# Shaping a minibinder against an ATP-cone domain

The target is an ATP-cone domain-containing protein.

Target sequence: MPKTVIKKDGRKEPFIKEKIVVSAVKSGASVEVARDIAEKIEEHPKDEIKTLWIRKQVSDELKLHNPDWLKRWYSYDKNVKRLHKYGY

Starting binder: MEELMKGLSKKQQKLLLALVERGIKALKKGDYETFENTLKQAVKYLGISVADFADGLEETMDEEQAAAAQ

The two are predicted to dock like this:
Amino acid sequence: MPKTVIKKDGRKEPFIKEKIVVSAVKSGASVEVARDIAEKIEEHPKDEIKTLWIRKQVSDELKLHNPDWLKRWYSYDKNVKRLHKYGY
Amino acid sequence: MEELMKGLSKKQQKLLLALVERGIKALKKGDYETFENTLKQAVKYLGISVADFADGLEETMDEEQAAAAQ
């Protein structure tokens, strides 16, 4: 079960499942799908996980459900300052 | 949040802040039914998009995390 997120630059931040849910909903996912994505990541056996791994899990799941959700996800990624704070 | 609040009356701004607080508390409890209802209420009563409301949630959670780290 993850406790720590390792950022691209090596810094460590707490794992906060709620941020994943909100980010997926922002991209267009239903609450049910956003919850499922966050729970799958939370079930990962490692205590530390990389931000880039989280980003790949979220983008892969969004793509499987609806390509438009993935497109919105990448458009929000252009707002680097905000996503950088979340470690995505 | 400031950009989102500019388009809202004082009454609407108070509702926005209350819904943001409720939504975050619901997520921390795992109460996804209440969370979904706050999204619907934001759209219905404030006329804002889910994406704009979610953006406010992200900013508020960022501010809470930054405050806790101090």

All structures and effects described here come from computation, and none has been measured in an experiment.

## Along the target's face from Glu18 to Arg35

Binder Lys28, in helix 1, only grazes target Glu18. If K28M were made, would binding suffer?

Result: No, predicted binding improves. Met28 packs against Glu18, although binder Glu58 and Met61 lose their packing on target Val22. Methionine's flexible, greasy chain probably suits the carbon stem of the glutamate. This mutant becomes the parent sequence, the best so far and the basis for comparison.

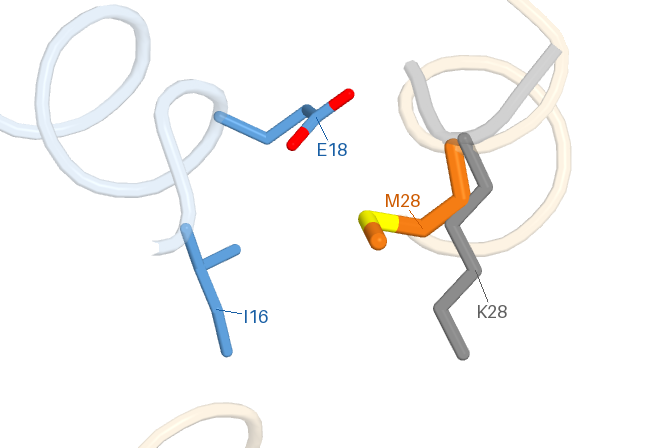
K28M beside target Ile16 and Glu18, with the old side chain gray, the new one orange and target residues blue. Each close-up shows one of several predicted models, with close polar atoms joined by dashes; some don't hold up in repeat predictions, and the text doesn't count them.

Binder Leu39, in helix 2, brushes target Val25 and Val31, while Ala51, in helix 3, brushes target Lys26, Arg72 and Tyr76. Is L39Y+A51L likely to harm binding?

Result: Yes, the predicted harm is large. Yet Tyr39 packs on both valines, and Leu51 on Lys26 and Tyr76. The added bulk may strain the fit, but neither substitution can be singled out.

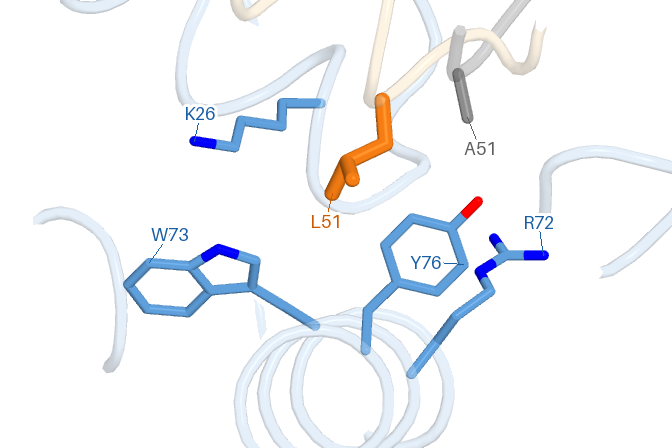
A51L among target Lys26, Arg72, Trp73 and Tyr76.

Binder Tyr32, in helix 2, lies against target Val21, Val31 and Arg35. After Y32N, how well does the binder bind?

Result: Probably less well. Asn32 keeps Val31 and hydrogen-bonds to Arg35, but no longer packs on Val21. A polar bond seems a poor exchange for the ring's broad surface.

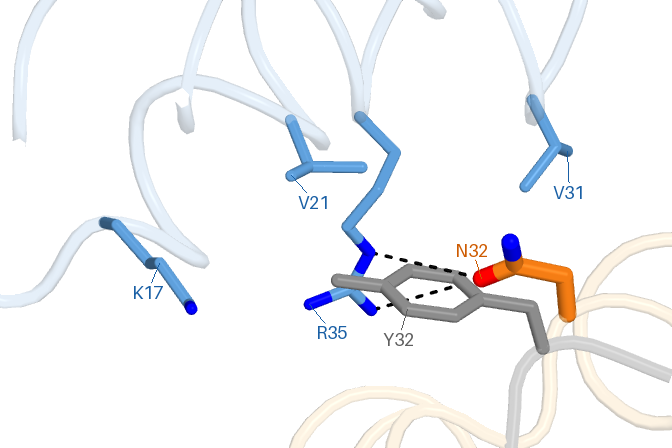
Y32N with target Val21, Val31 and Arg35.

Binder Leu57, in helix 3, rests on target Val22. Would L57F weaken binding?

Result: Yes, the model predicts a loss. Phe57 also rests on Val22 and finds no new partner. The contacts leave the loss unexplained, though a rigid ring may fit less comfortably than leucine.

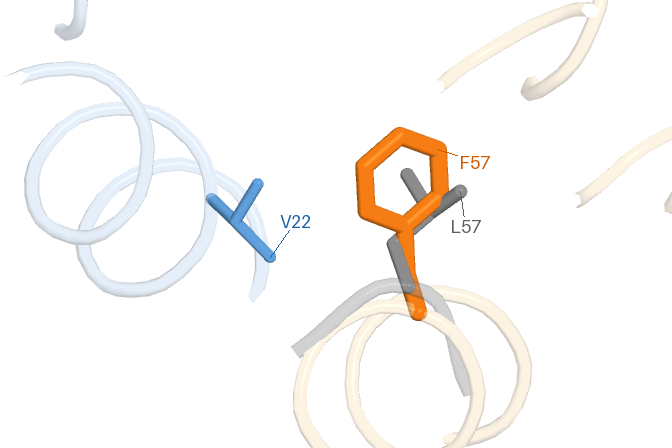
L57F next to target Val22.

Return to binder Tyr32, spanning target Val21, Val31 and Arg35. Is Y32S likely to be harmful?

Result: Yes, it is predicted to hurt. Ser32 hardly reaches Val31 and Arg35. As with asparagine, a small polar side chain appears to leave too much of this patch uncovered.

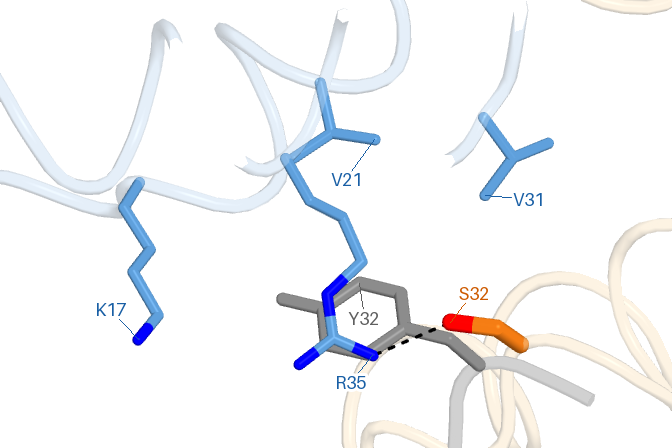
Y32S with target Val21, Val31 and Arg35.

Binder Leu39 skims target Val25 and Val31. Binder Glu58, in helix 3, hydrogen-bonds to target Ser23 and forms a salt bridge with Lys26. How well does the L39V+E58Q mutant bind?

Result: Probably about as well as before. Val39 makes no lasting contact, while Gln58 gives up the salt bridge, keeps the Ser23 bond and packs on Val22. Both changes may be tolerable, or they may offset each other. The parent sequence stays.

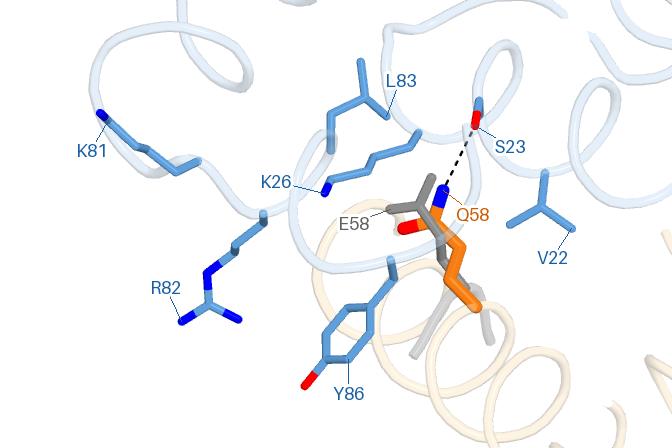
E58Q near target Val22, Ser23 and Lys26.

Binder Phe35, in helix 2, packs against target Val31. If F35K were made, would binding suffer?

Result: Yes, severely, by prediction. The binder can no longer be placed reliably on the target. A charge among hydrophobic side chains is probably costly, and losing the ring could also unsettle the binder's own fold.

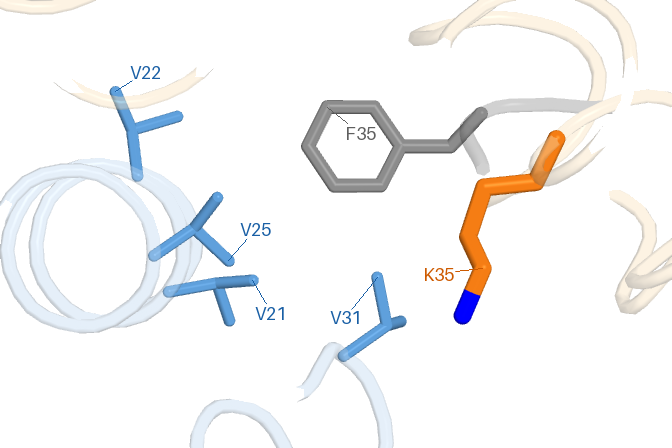
F35K, overlaid on the parent's pose, with target Val21, Val22, Val25 and Val31.

## Target Lys19, the valine patch and the binder's outlying positions

Binder Leu15, in helix 1, has no stable target contact, and Asp62, in helix 3, forms a salt bridge with target Lys19. Is L15F+D62E likely to be harmful?

Result: No, it is predicted to help. Glu62 keeps the salt bridge, packs on target Tyr86 and hydrogen-bonds to the Gly87 backbone, despite lying near the like charge of target Glu13. Phe15 stays clear of the target. Glutamate's extra reach is a plausible explanation, but Phe15 could contribute indirectly. Both substitutions join the parent sequence.

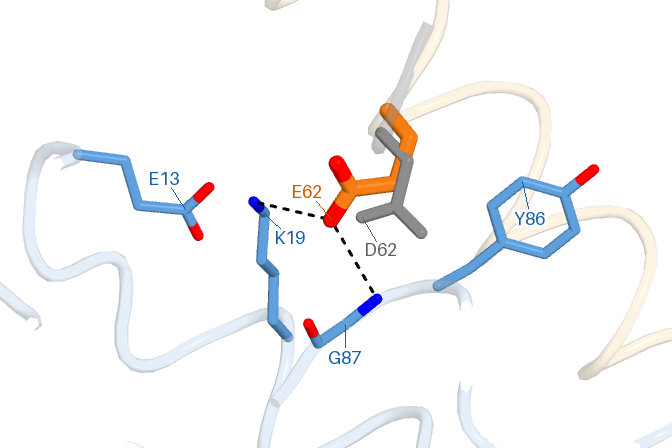
D62E among target Glu13, Lys19, Tyr86 and Gly87.

Binder Leu39 still only skims target Val25 and Val31. After L39F, how well does the binder bind?

Result: Probably less well. Phe39 packs on Val25, and binder Phe35 gains target Val21 and Val22. However, binder Tyr32 loses Val21, and Leu57 and Glu58 lose Val22. A ring at position 39 seems to displace its neighbours, which would also fit the earlier tyrosine mutant.

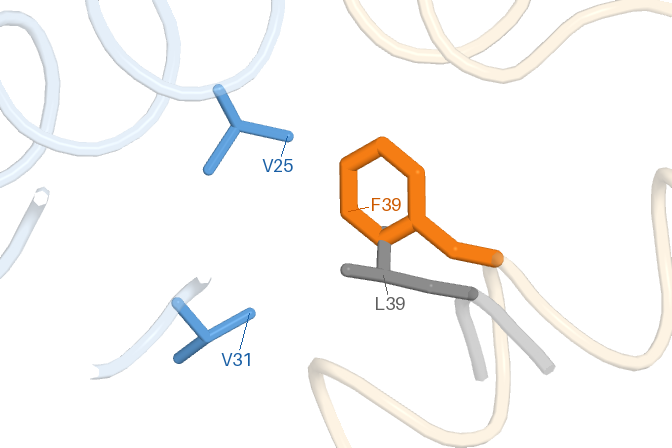
L39F facing target Val25 and Val31.

Binder Tyr32 covers target Val21, Val31 and Arg35, and binder Leu57 sits on Val22. Would binding suffer with Y32F+L57E?

Result: Yes, the computed loss is large, and no dependable binding arrangement emerges. Placing a charge against Val22 is a plausible cause, but the missing tyrosine hydroxyl cannot be ruled out.

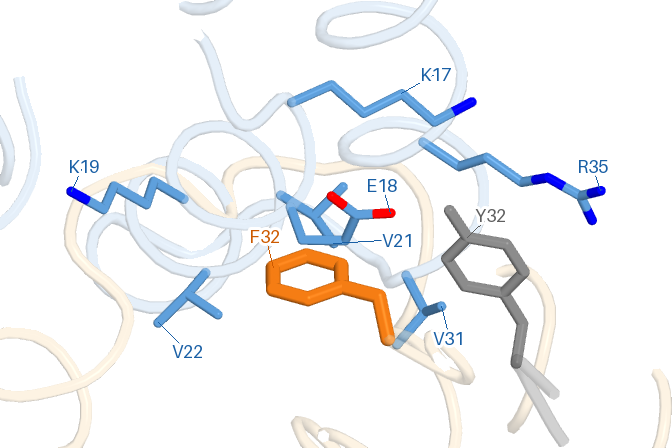
Y32F, overlaid on the parent's pose, near target Val21, Val31 and Arg35.

Binder Leu27, in helix 1, packs on target Glu18 and Val21, and binder Glu59, in helix 3, on target Tyr86. Is L27F+E59M likely to be harmful?

Result: Yes, very harmful in the model, which leaves the binder's position uncertain. Phenylalanine may overfill the space that leucine occupies, although the change at 59 could matter as well.

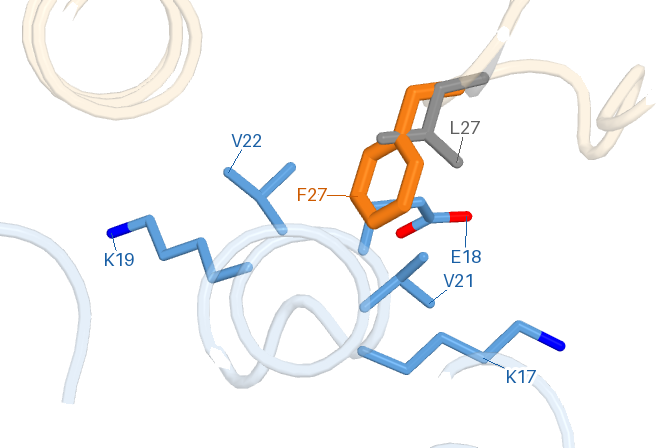
L27F, overlaid on the parent's pose, near target Glu18 and Val21.

Binder Lys40, in helix 2, makes no sustained contact with the target. How well does the binder bind after K40Q?

Result: Probably less well. Gln40 makes no sustained contact either, though binder Glu62 loses its packing on target Tyr86. Local contacts do not explain this outcome.

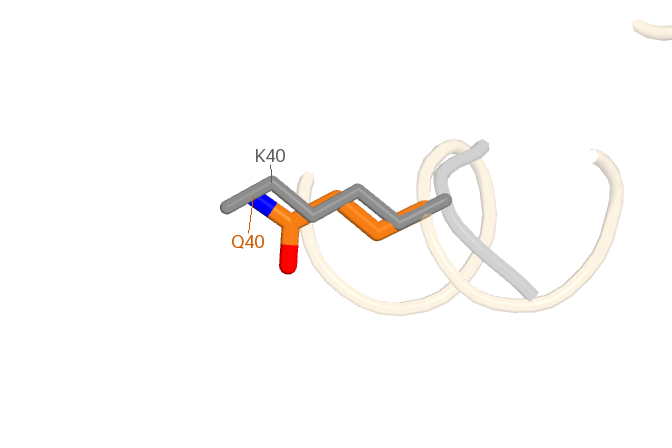
K40Q, with no target residue near enough to be drawn.

## Helices 3 and 1 at the charged edge

Binder Glu62 engages target Lys19, Tyr86 and Gly87, while Gln65, further along helix 3, grazes target Pro14 and Ile16. If E62R+Q65Y were made, would binding suffer?

Result: Yes, predicted binding weakens. Tyr65 packs on Ile16, but Arg62 holds no steady contact. Repulsion from Lys19 is a reasonable inference, though the two substitutions are not tested separately.

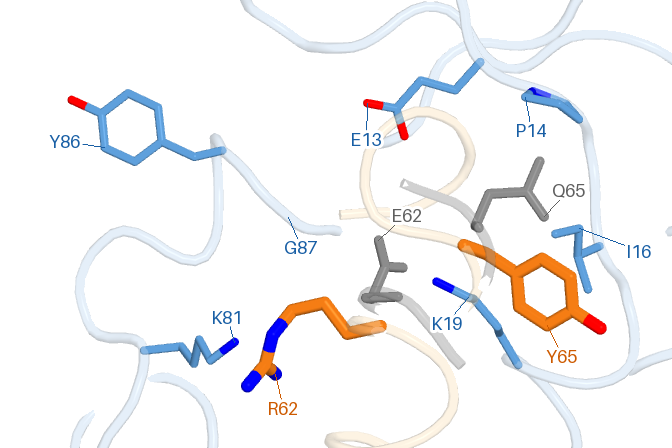
E62R+Q65Y with target Glu13, Pro14, Ile16, Lys19, Tyr86 and Gly87.

Binder Glu58 now packs on target Val22, bonds to Ser23 and pairs with Lys26. Is E58D likely to be harmful?

Result: Yes, binding is expected to weaken. Asp58 merely brushes Val22 and loses both polar interactions. It has the same charge but is one carbon shorter. Since the glutamine mutant held steady, reach seems to matter more than charge here.

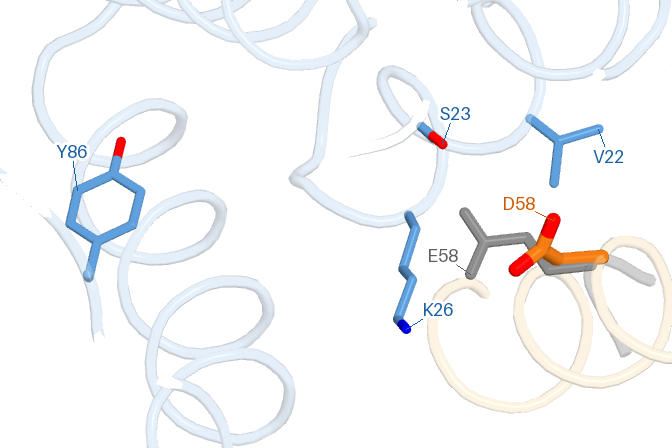
E58D near target Val22, Ser23 and Lys26.

Binder Glu58 meets target Val22, Ser23 and Lys26, and binder Glu62 meets Lys19, Tyr86 and Gly87. After E58M+E62K, how well does the binder bind?

Result: Probably less well. Met58 packs on Lys19, Val22 and Gly87, while Lys62 only skims target Lys85 and Tyr86. The new packing apparently cannot replace the salt bridges and hydrogen bonds lost across the two positions.

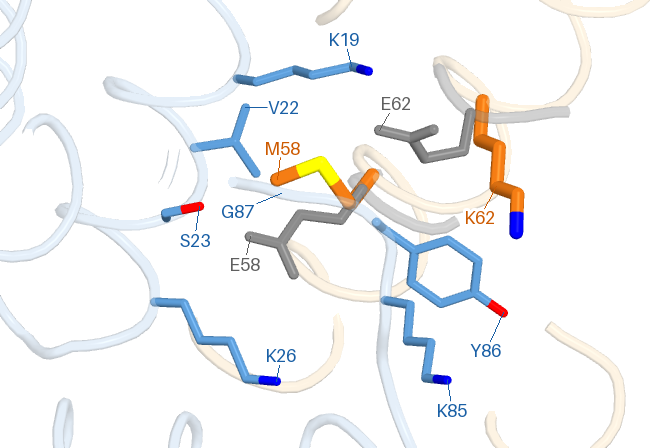
E58M+E62K with target Lys19, Val22, Ser23, Lys26, Lys85, Tyr86 and Gly87.

Binder Met28 lies against target Glu18. Would M28I weaken binding?

Result: Yes, the predicted drop is large. Ile28 makes only glancing contact with Glu18, as lysine did. Being hydrophobic is apparently not enough: isoleucine is shorter than methionine and branches near the backbone, which may spoil the fit.

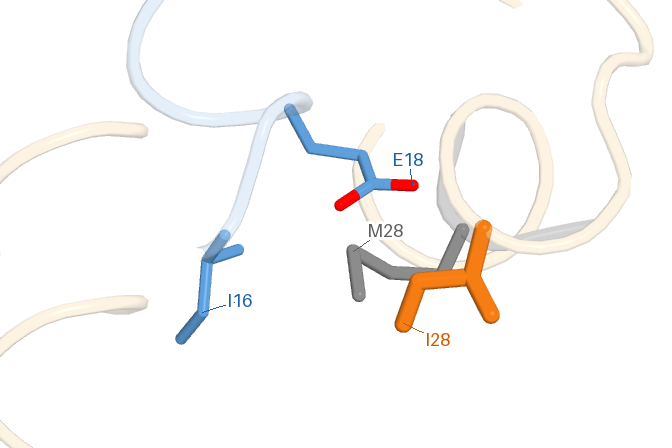
M28I beside target Ile16 and Glu18.

## The interface as a whole

The best design carries L15F+K28M+D62E. Its predicted binding is far better than that of the starting binder, and its interface is modelled with confidence.

Final binder: MEELMKGLSKKQQKFLLALVERGIKALMKGDYETFENTLKQAVKYLGISVADFADGLEETMEEEQAAAAQ

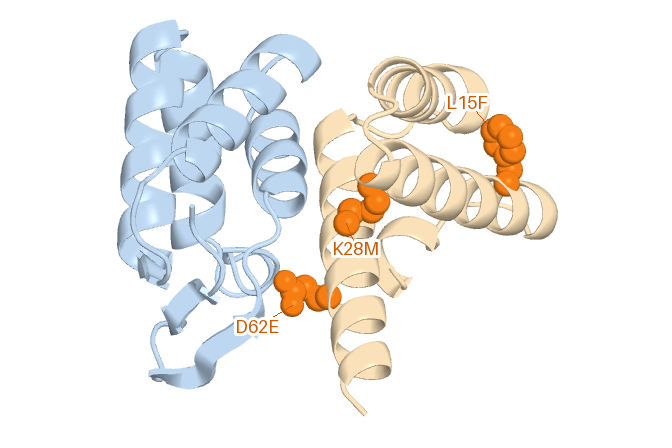
The final complex, with the target pale blue, the binder pale orange and the substituted side chains as orange spheres.

So what does this target want? The predictions favor hydrophobic cover for its exposed valines and their surroundings. On the binder, that means Leu27 against Glu18 and Val21, a long, flexible Met28 against Glu18, the rings of Tyr32 and Phe35 around Val31, and Leu57 on Val22.

Along binder helix 3, they favor acidic partners for the target's lysines. Asp55 and Glu58 meet Lys26, and Glu62 pairs with Lys19 while reaching Tyr86 and Gly87. Position 58 appears to need a polar side chain long enough to bond to target Ser23, and glutamine may also serve.

The predictions disfavor small polar residues at binder position 32, lysine at 35, rings at 39 or 57, isoleucine at 28, aspartate at 58 and even glutamine in place of the outlying Lys40. Paired substitutions also suggest avoiding extra bulk at 27, a charge at 57 and a positive charge at 62.